Engineer: What surface does this 87-residue minibinder cover on its target, a tetratricopeptide repeat protein from Flavobacteriaceae?

The target sequence: MKNLLLASFIMMTCSIWAQSATGYFDKAMKKAEAGNTKGAIADYTKAISMNSKFVEAYQNRGVAKFKLNDLKGAQADFSKTIELDSMNADAFTGRANVNYKLQNYQGTIEDCTSSLGLNPKDYIAYNLRGLAYNKIGDKKNSCKDFTKAIELGSQSAIKNKATFCK

The starting binder: SEEEEYKRVDQLKEEFVELFKEILEELETPKEAMLFYKLVSEKLAKLMKEKPDDIEPPELAERMLDVLKEAYEEVKEVSAADKAKNN

Co-folded model of the target and the binder:
């Protein structure tokens, strides 16, 4: 009987924890949609405090922090997202964007490459990797990536190829 | 820091489970254990109606600990009254 009561108790209380975490996550998403980026970060943080493995809360908080130019905070949140879900192409691209703004071009190339391994038609990742290759002086791979991004529909890669691949 | 806040909430959640186990071991009869569980269930259901996502995470965890303490005290009061009637 006591073991059955404990099991039932754990199940009942898990629903309270889950409801709190999900409720804060939903509030954060509504605030982000309304342009209240700081309020969204606060509510994502509360969701994470109730569920420390809430992958989507880390990912969305990383995006919000990047929007506010909190680059180190965004990098940490995307890294945690990748730790919890190593098959998340968007988290790799997110961290690549952060690394590019931090002038970590090698890290940008690595994260774009990982993202493209998971989503090979992402012209945003090709264009970003092309920019990072240009920054480190690898014109051959830079222009190869811009060409692939154009093939996949990137408008910004057209300008980048014309500018950097002369 | 975020890490310190996370650890505090997680620690309070662990205390909650441990306190429930401790109370079940201290209760003398199956009747007391069933009454305790019934009271806890009723008090937690009331807390869920207050929308747990409107309560700050460490406050929610602390209120859940209080539910256990209140339910335990109520069981001990009922048991004391029953023993007085029977003796």
């Amino acid at each position: 009987m006591k073991n059955l009561l404990l099991a039932s108790f754990i199940m009942m209380t898990c629903s309270i924890w889950a409801q709190s975490a999900t409720g804060y996550f939903d509030k954060a998403m509504k605030k982000a949609e309304a342009g209240n980026t700081k309020g969204a970060i606060a509510d994502y943080t509360k969701a994470i405090s109730m569920n420390s493995k809430f992958v989507e809360a880390y990912q969305n908080r990383g995006v919000a922090k990047f929007k506010l130019n909190d680059l180190k905070g965004a990098q940490a949140d995307f890294s945690k997202t990748i730790e919890l879900d190593s098959m998340n192409a968007d988290a790799f691209t997110g961290r690549a964007n952060v690394n590019y703004k931090l002038q970590n071009y090698q890290g940008t190339i690595e994260d774009c490459t990982s993202s493209l391994g998971l989503n090979p038609k992402d012209y945003i990742a090709y264009n970003l990797r092309g920019l990072a290759y240009n920054k480190i002086g690898d014109k051959k791979n830079s222009c190869k990536d811009f060409t692939k991004a154009i093939e996949l529909g990137s408008q910004s890669a057209i300008k980048n190829k014309a500018t950097f691949c002369k | 820091s975020e890490e310190e806040e996370y650890k505090r909430v997680d620690q309070l959640k662990e205390e909650f489970v441990e306190l429930f186990k401790e109370i079940l071991e201290e209760l003398e009869t199956p009747k007391e254990a069933m009454l305790f569980y019934k009271l806890v269930s009723e008090k937690l259901a009331k807390l869920m109606k207050e929308k747990p996502d409107d309560i700050e995470p460490p406050e929610l965890a602390e209120r859940m600990l209080d539910v256990l303490k209140e339910a335990y005290e109520e069981v001990k009061e009922v048991s004391a009254a029953d023993k007085a009637k029977n003796n």

Analyst: It covers a largely hydrophobic helical stretch, including target L5, F9, M12, I16 and W17, and a more polar region around Y24, K27, K46 and R61. The structures and all effects on binding are computed, not measured.

Engineer: Each step is compared with the best design so far. Is the variant with E to M at position 2 and E to K at position 25 predicted to bind better?

Analyst: No, predicted comparable, so the start stays. In the binder's first helix, position 2 trades a salt bridge with target R61 for packing against T45. Position 25 only grazes target K2 with either charge.

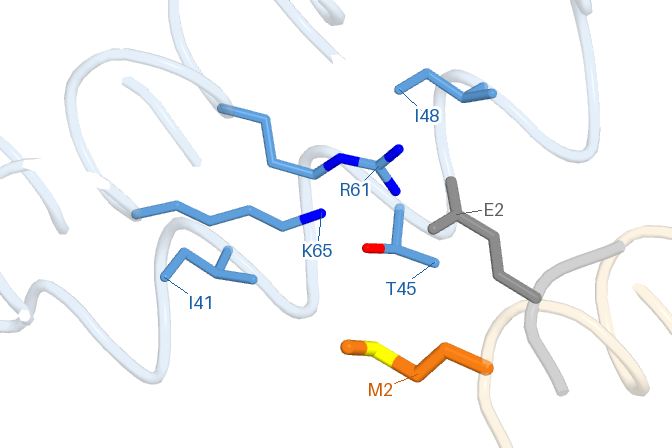
E to M at position 2, old side chain gray and new orange, with target I41, T45, I48, R61 and K65 in blue. Dashes in these pictures mark polar contacts in a single prediction; the text counts only contacts that most of the models share.

Engineer: Does K to M at position 13, with F to K at position 20, make a better binder?

Analyst: No, a far worse one by prediction. In the first helix, K13 lies against target W17 and hydrogen-bonds to the M50 backbone, while F20 covers target L5, L6 and F9. The variant cannot be placed reliably. Burying lysine in that greasy patch may be costly, but neither swap is isolated.

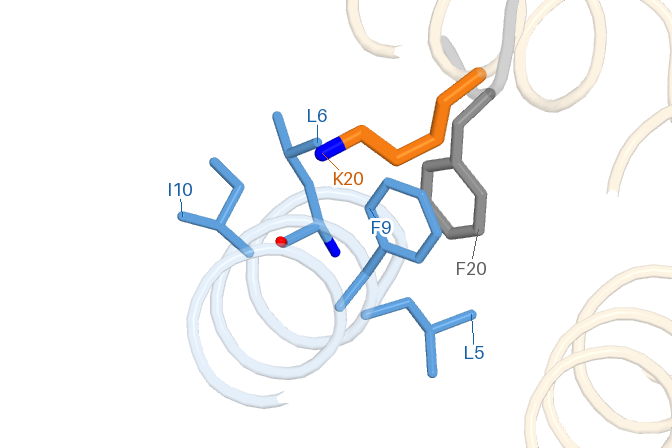
F to K at position 20, laid onto the earlier pose, with target L5, L6, F9 and I10.

Engineer: Briefly: P to Y at position 57 and binding?

Analyst: Predicted to impair it greatly. This third-helix proline nestles against target Y24, K46 and M50. Tyrosine meets W17 and M50 instead, and the binder's preceding loop loses packing with target Q19, S20 and G23. The larger ring probably does not fit.

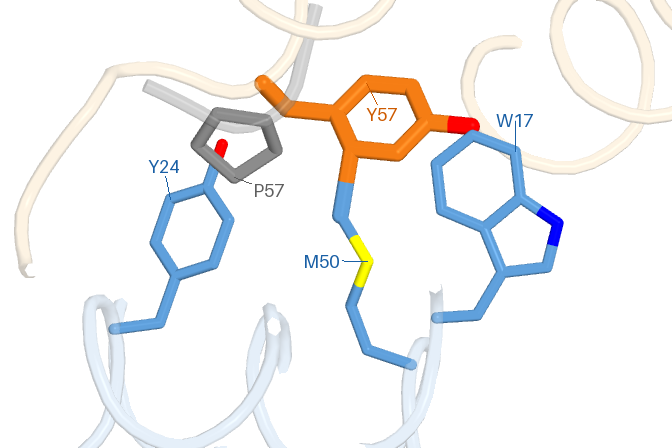
P to Y at position 57, the old binder laid onto the new pose, with target W17, Y24 and M50.

Engineer: Is L to K at position 68 predicted to be better?

Analyst: No, predicted worse. Leucine in the third helix touches target F9, whereas lysine finds no lasting partner. Other contacts shift, and binder Y37 loses its hydrogen bond to target S8. The F9 ring seems to prefer a nonpolar neighbor.

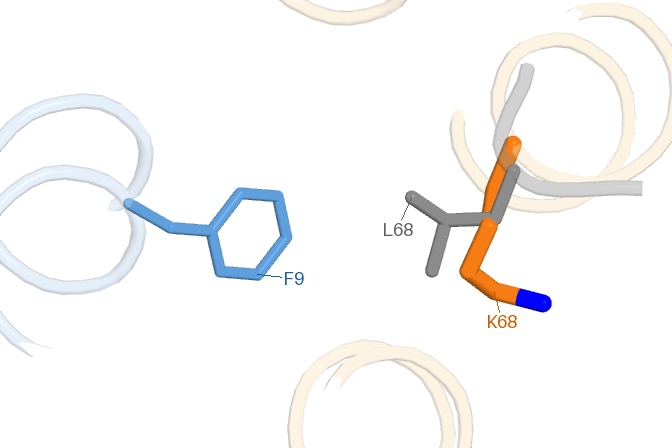
L to K at position 68, with target F9.

Engineer: Does I to H at position 55 improve the binder?

Analyst: No, it is predicted to be about the same. This loop residue hydrogen-bonds to target Y24 through its backbone, which either amino acid can supply. Some packing elsewhere, on target W17, Q19 and S20, disappears without evident cost.

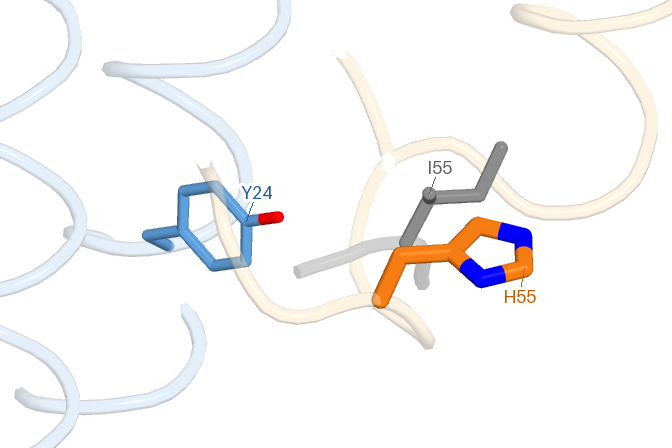
I to H at position 55, with target Y24.

Engineer: M to E at position 34 and binding?

Analyst: No clear predicted effect. This second-helix position moves from target L5 to M1, where a charge at the end of the target chain could plausibly stay in water.

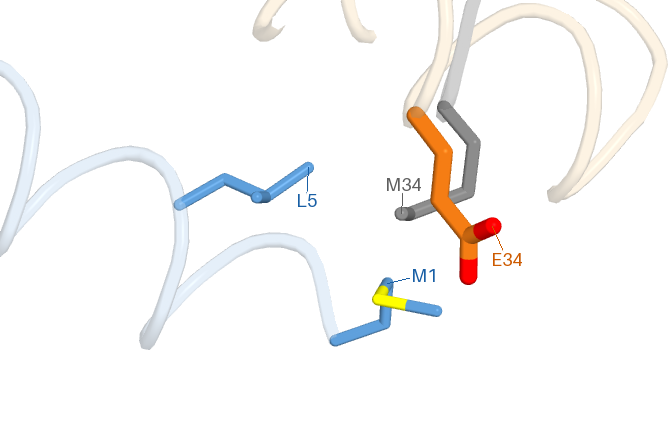
M to E at position 34, with target M1 and L5.

Engineer: Is K to W at position 21 predicted to bind better?

Analyst: No, predicted comparable. Both side chains reach from the first helix to target L6, so the big ring adds no partner. Binder L24 also loses a backbone hydrogen bond to target K2. The start remains the best design so far.

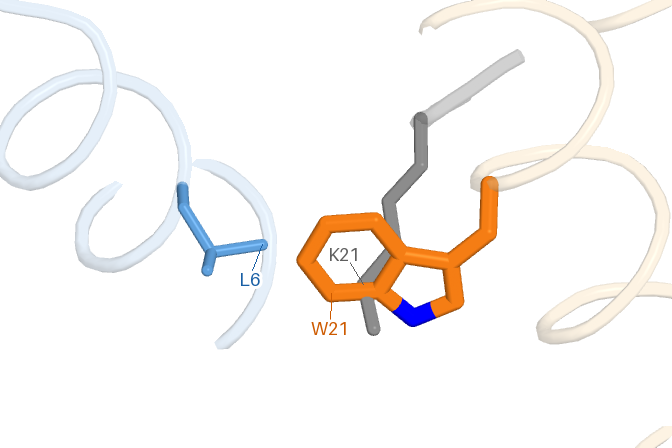
K to W at position 21, with target L6.

Engineer: Does F to L at position 16 make a better binder?

Analyst: Yes, a far better one by prediction, and it carries forward. Leucine keeps this first-helix position's contacts with target F9 and T13 and adds W17. Binder L44 also gains target F9, and binder L24 gains packing against K2. A smaller, more adaptable side chain may let the helices settle together.

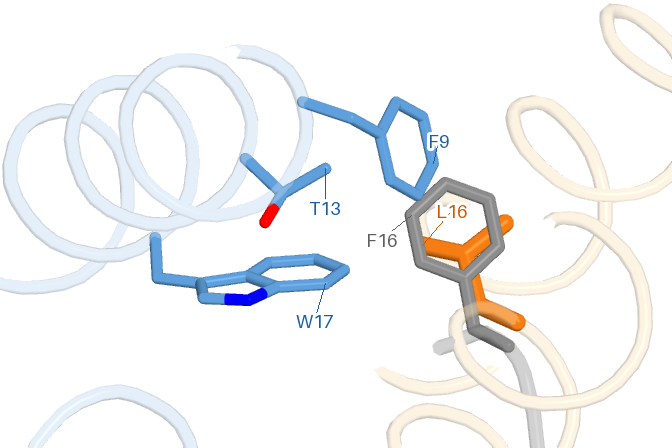
F to L at position 16, with target F9, T13 and W17.

Engineer: What about P to I at position 52 with E to Y at position 56?

Analyst: Predicted to impair binding severely. In the binder's loop, P52 rests against target Q19 and S20, and E56 forms a salt bridge with target K46. No dependable bound arrangement emerges for the variant. Losing the proline's rigidity, the charge pair or both could be responsible.

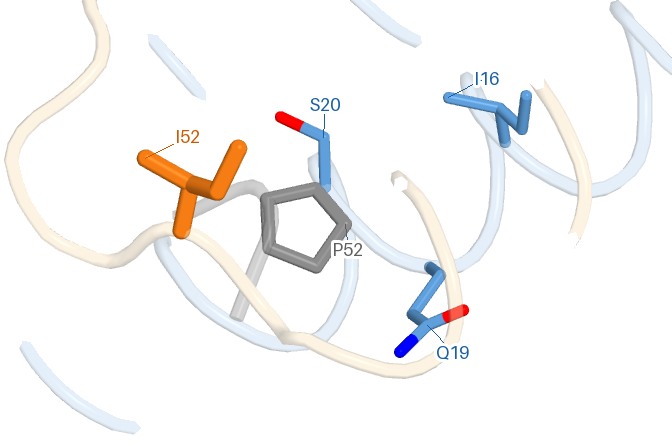
P to I at position 52, laid onto the earlier pose, with target I16, Q19 and S20.

Engineer: Is L to I at position 44, with D to E at position 53, predicted to be better?

Analyst: Yes, predicted better, and both are kept. In the second helix, I44 retains target F9 and M12 but releases I16, which binder L47 picks up. In the loop, E53 keeps target G23 and the backbone hydrogen bonds to Y24 and K27, but loses packing on those two and the K27 salt bridge. These contacts do not readily explain the gain, and neither swap can take sole credit.

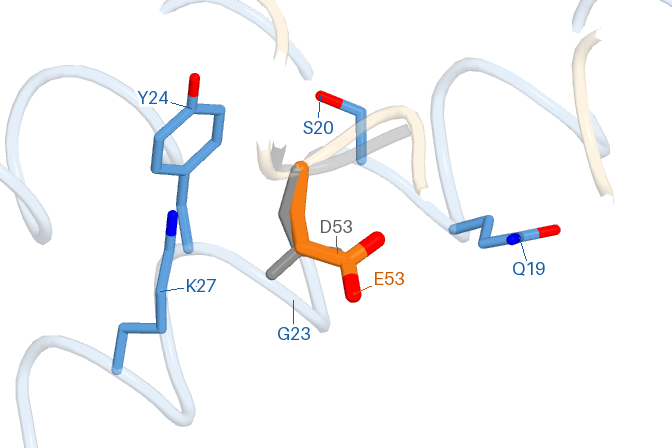
D to E at position 53, with target Q19, S20, G23, Y24 and K27.

Engineer: Does I to V at position 55 make a better binder?

Analyst: No, the prediction is essentially unchanged, so isoleucine stays. As with histidine, the backbone hydrogen bond to target Y24 survives, suggesting that this loop side chain matters little.

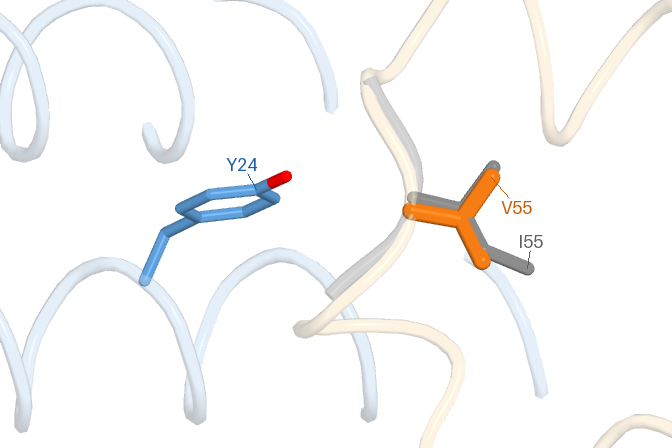
I to V at position 55, with target Y24.

Engineer: Briefly: Y to I at position 6 plus K to M at position 13?

Analyst: Predicted to impair binding greatly. In the best design so far, first-helix Y6 spans target T45, I48 and S49 and hydrogen-bonds to R61, whereas isoleucine reaches only S52. Binder M13 touches target T13 and W17 but cannot make lysine's bond to the M50 backbone. Binder E2 also loses a salt bridge with target K65. The lost polar anchors may matter, though the two swaps cannot be separated.

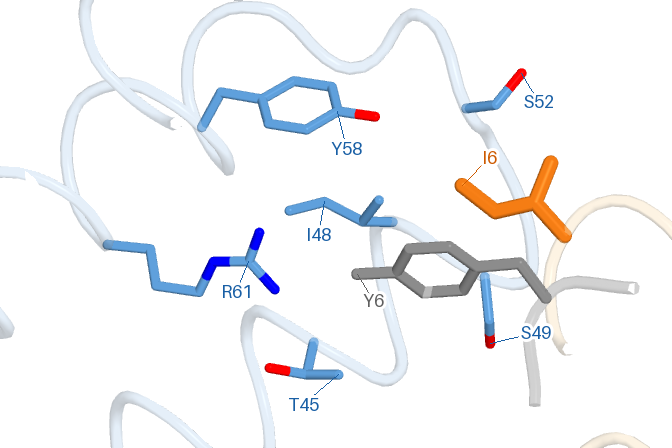
Y to I at position 6, with target T45, I48, S49, S52, Y58 and R61.

Engineer: Is E to N at position 53 predicted to bind better?

Analyst: No, predicted worse. The loop residue keeps its contacts with target G23, Y24 and K27, while second-helix packing shifts around target M12, S15 and I16. A negative charge near target K27 may help even without a salt bridge, but the local contacts leave the cause open.

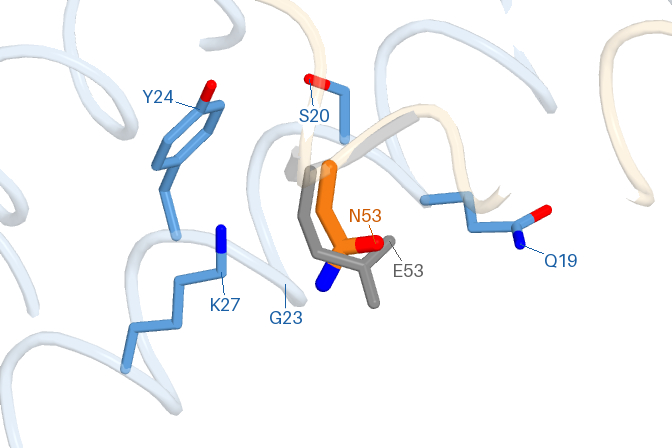
E to N at position 53, with target Q19, S20, G23, Y24 and K27.

Engineer: Does E to L at position 5 make a better binder?

Analyst: Yes, it is predicted to, and the swap carries forward. Glutamate, early in the first helix, has no stable partner. Leucine lies across target T45, K46 and S49, although binder E2 lets go of T45. The carbon portions of these polar residues apparently offer a useful packing surface.

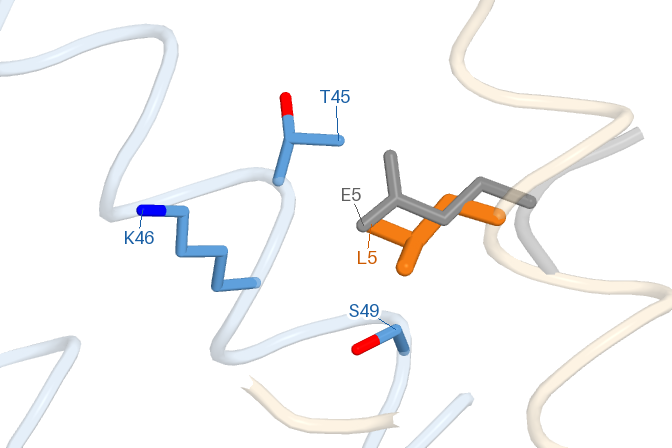
E to L at position 5, with target T45, K46 and S49.

Engineer: Y to L at position 37 and binding?

Analyst: No appreciable effect is predicted, so tyrosine stays. From the second helix, leucine still meets target L5 and M12 but gives up F9 and S8, including the S8 hydrogen bond. That bond appears dispensable while some hydrophobic cover remains.

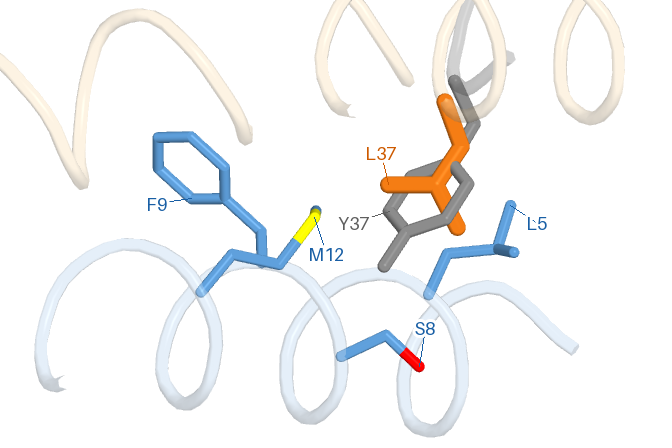
Y to L at position 37, with target L5, S8, F9 and M12.

Engineer: Is L to Q at position 5, with L to D at position 24, predicted to be better?

Analyst: No, predicted worse. At opposite ends of the binder's first helix, Q5 merely brushes target T45, K46 and S49, and D24 keeps target K2 but loses target L5. Both swaps replace a packed leucine with a polar group, so either could account for the decline.

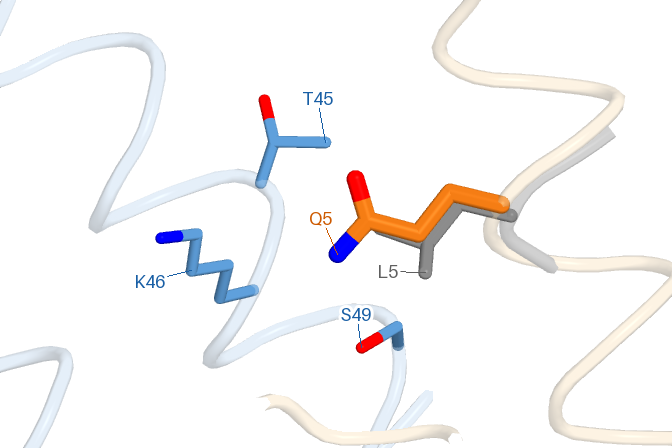
L to Q at position 5, with target T45, K46 and S49.

Engineer: Does K to W at position 21, with M to Y at position 48, make a better binder?

Analyst: No, predicted binding is much the same, and neither is kept. Binder W21 now reaches target K2 and N3 as well as L6. Second-helix Y48 covers target S15, I16 and Q19 as methionine does, but loses a backbone hydrogen bond to Q19. Touching more residues need not help.

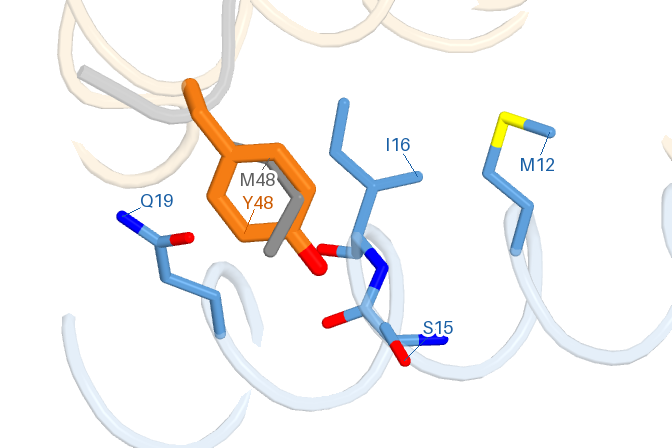
M to Y at position 48, with target M12, S15, I16 and Q19.

Engineer: Which design ranks best overall?

Analyst: The one combining E to L at position 5, F to L at position 16, L to I at position 44 and D to E at position 53. It is predicted to bind far better than the start, with a confidently modelled interface.

Its sequence: SEEELYKRVDQLKEELVELFKEILEELETPKEAMLFYKLVSEKIAKLMKEKPEDIEPPELAERMLDVLKEAYEEVKEVSAADKAKNN

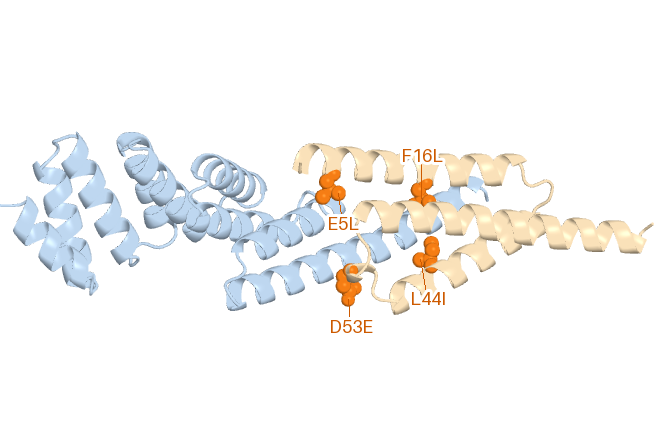
The whole final complex, target pale blue and binder pale orange, with side chains that differ from the start as orange spheres.

Engineer: What does this target want from a binder?

Analyst: The predictions favor well-fitted nonpolar side chains along target L5, F9, M12, I16 and W17, supplied by binder L16, F20, L24, I44, L60, M64 and L68. Fit seems to count more than bulk, since leucine beats phenylalanine at position 16 and proline beats tyrosine at 57. They also favor leucine at binder position 5, against target T45, K46 and S49, and glutamate over asparagine at 53, near target K27.

Binder Y6, K13, P52 and E56 are worth retaining, although the evidence for them, as for F20 and L24, comes only from paired swaps. Positions 21, 34, 37 and 55 tolerate the replacements tried without predicted gain. The predictions argue against putting charges beside target F9, crowding binder position 57, or replacing the polar anchors and loop proline that appear to hold the binder in place.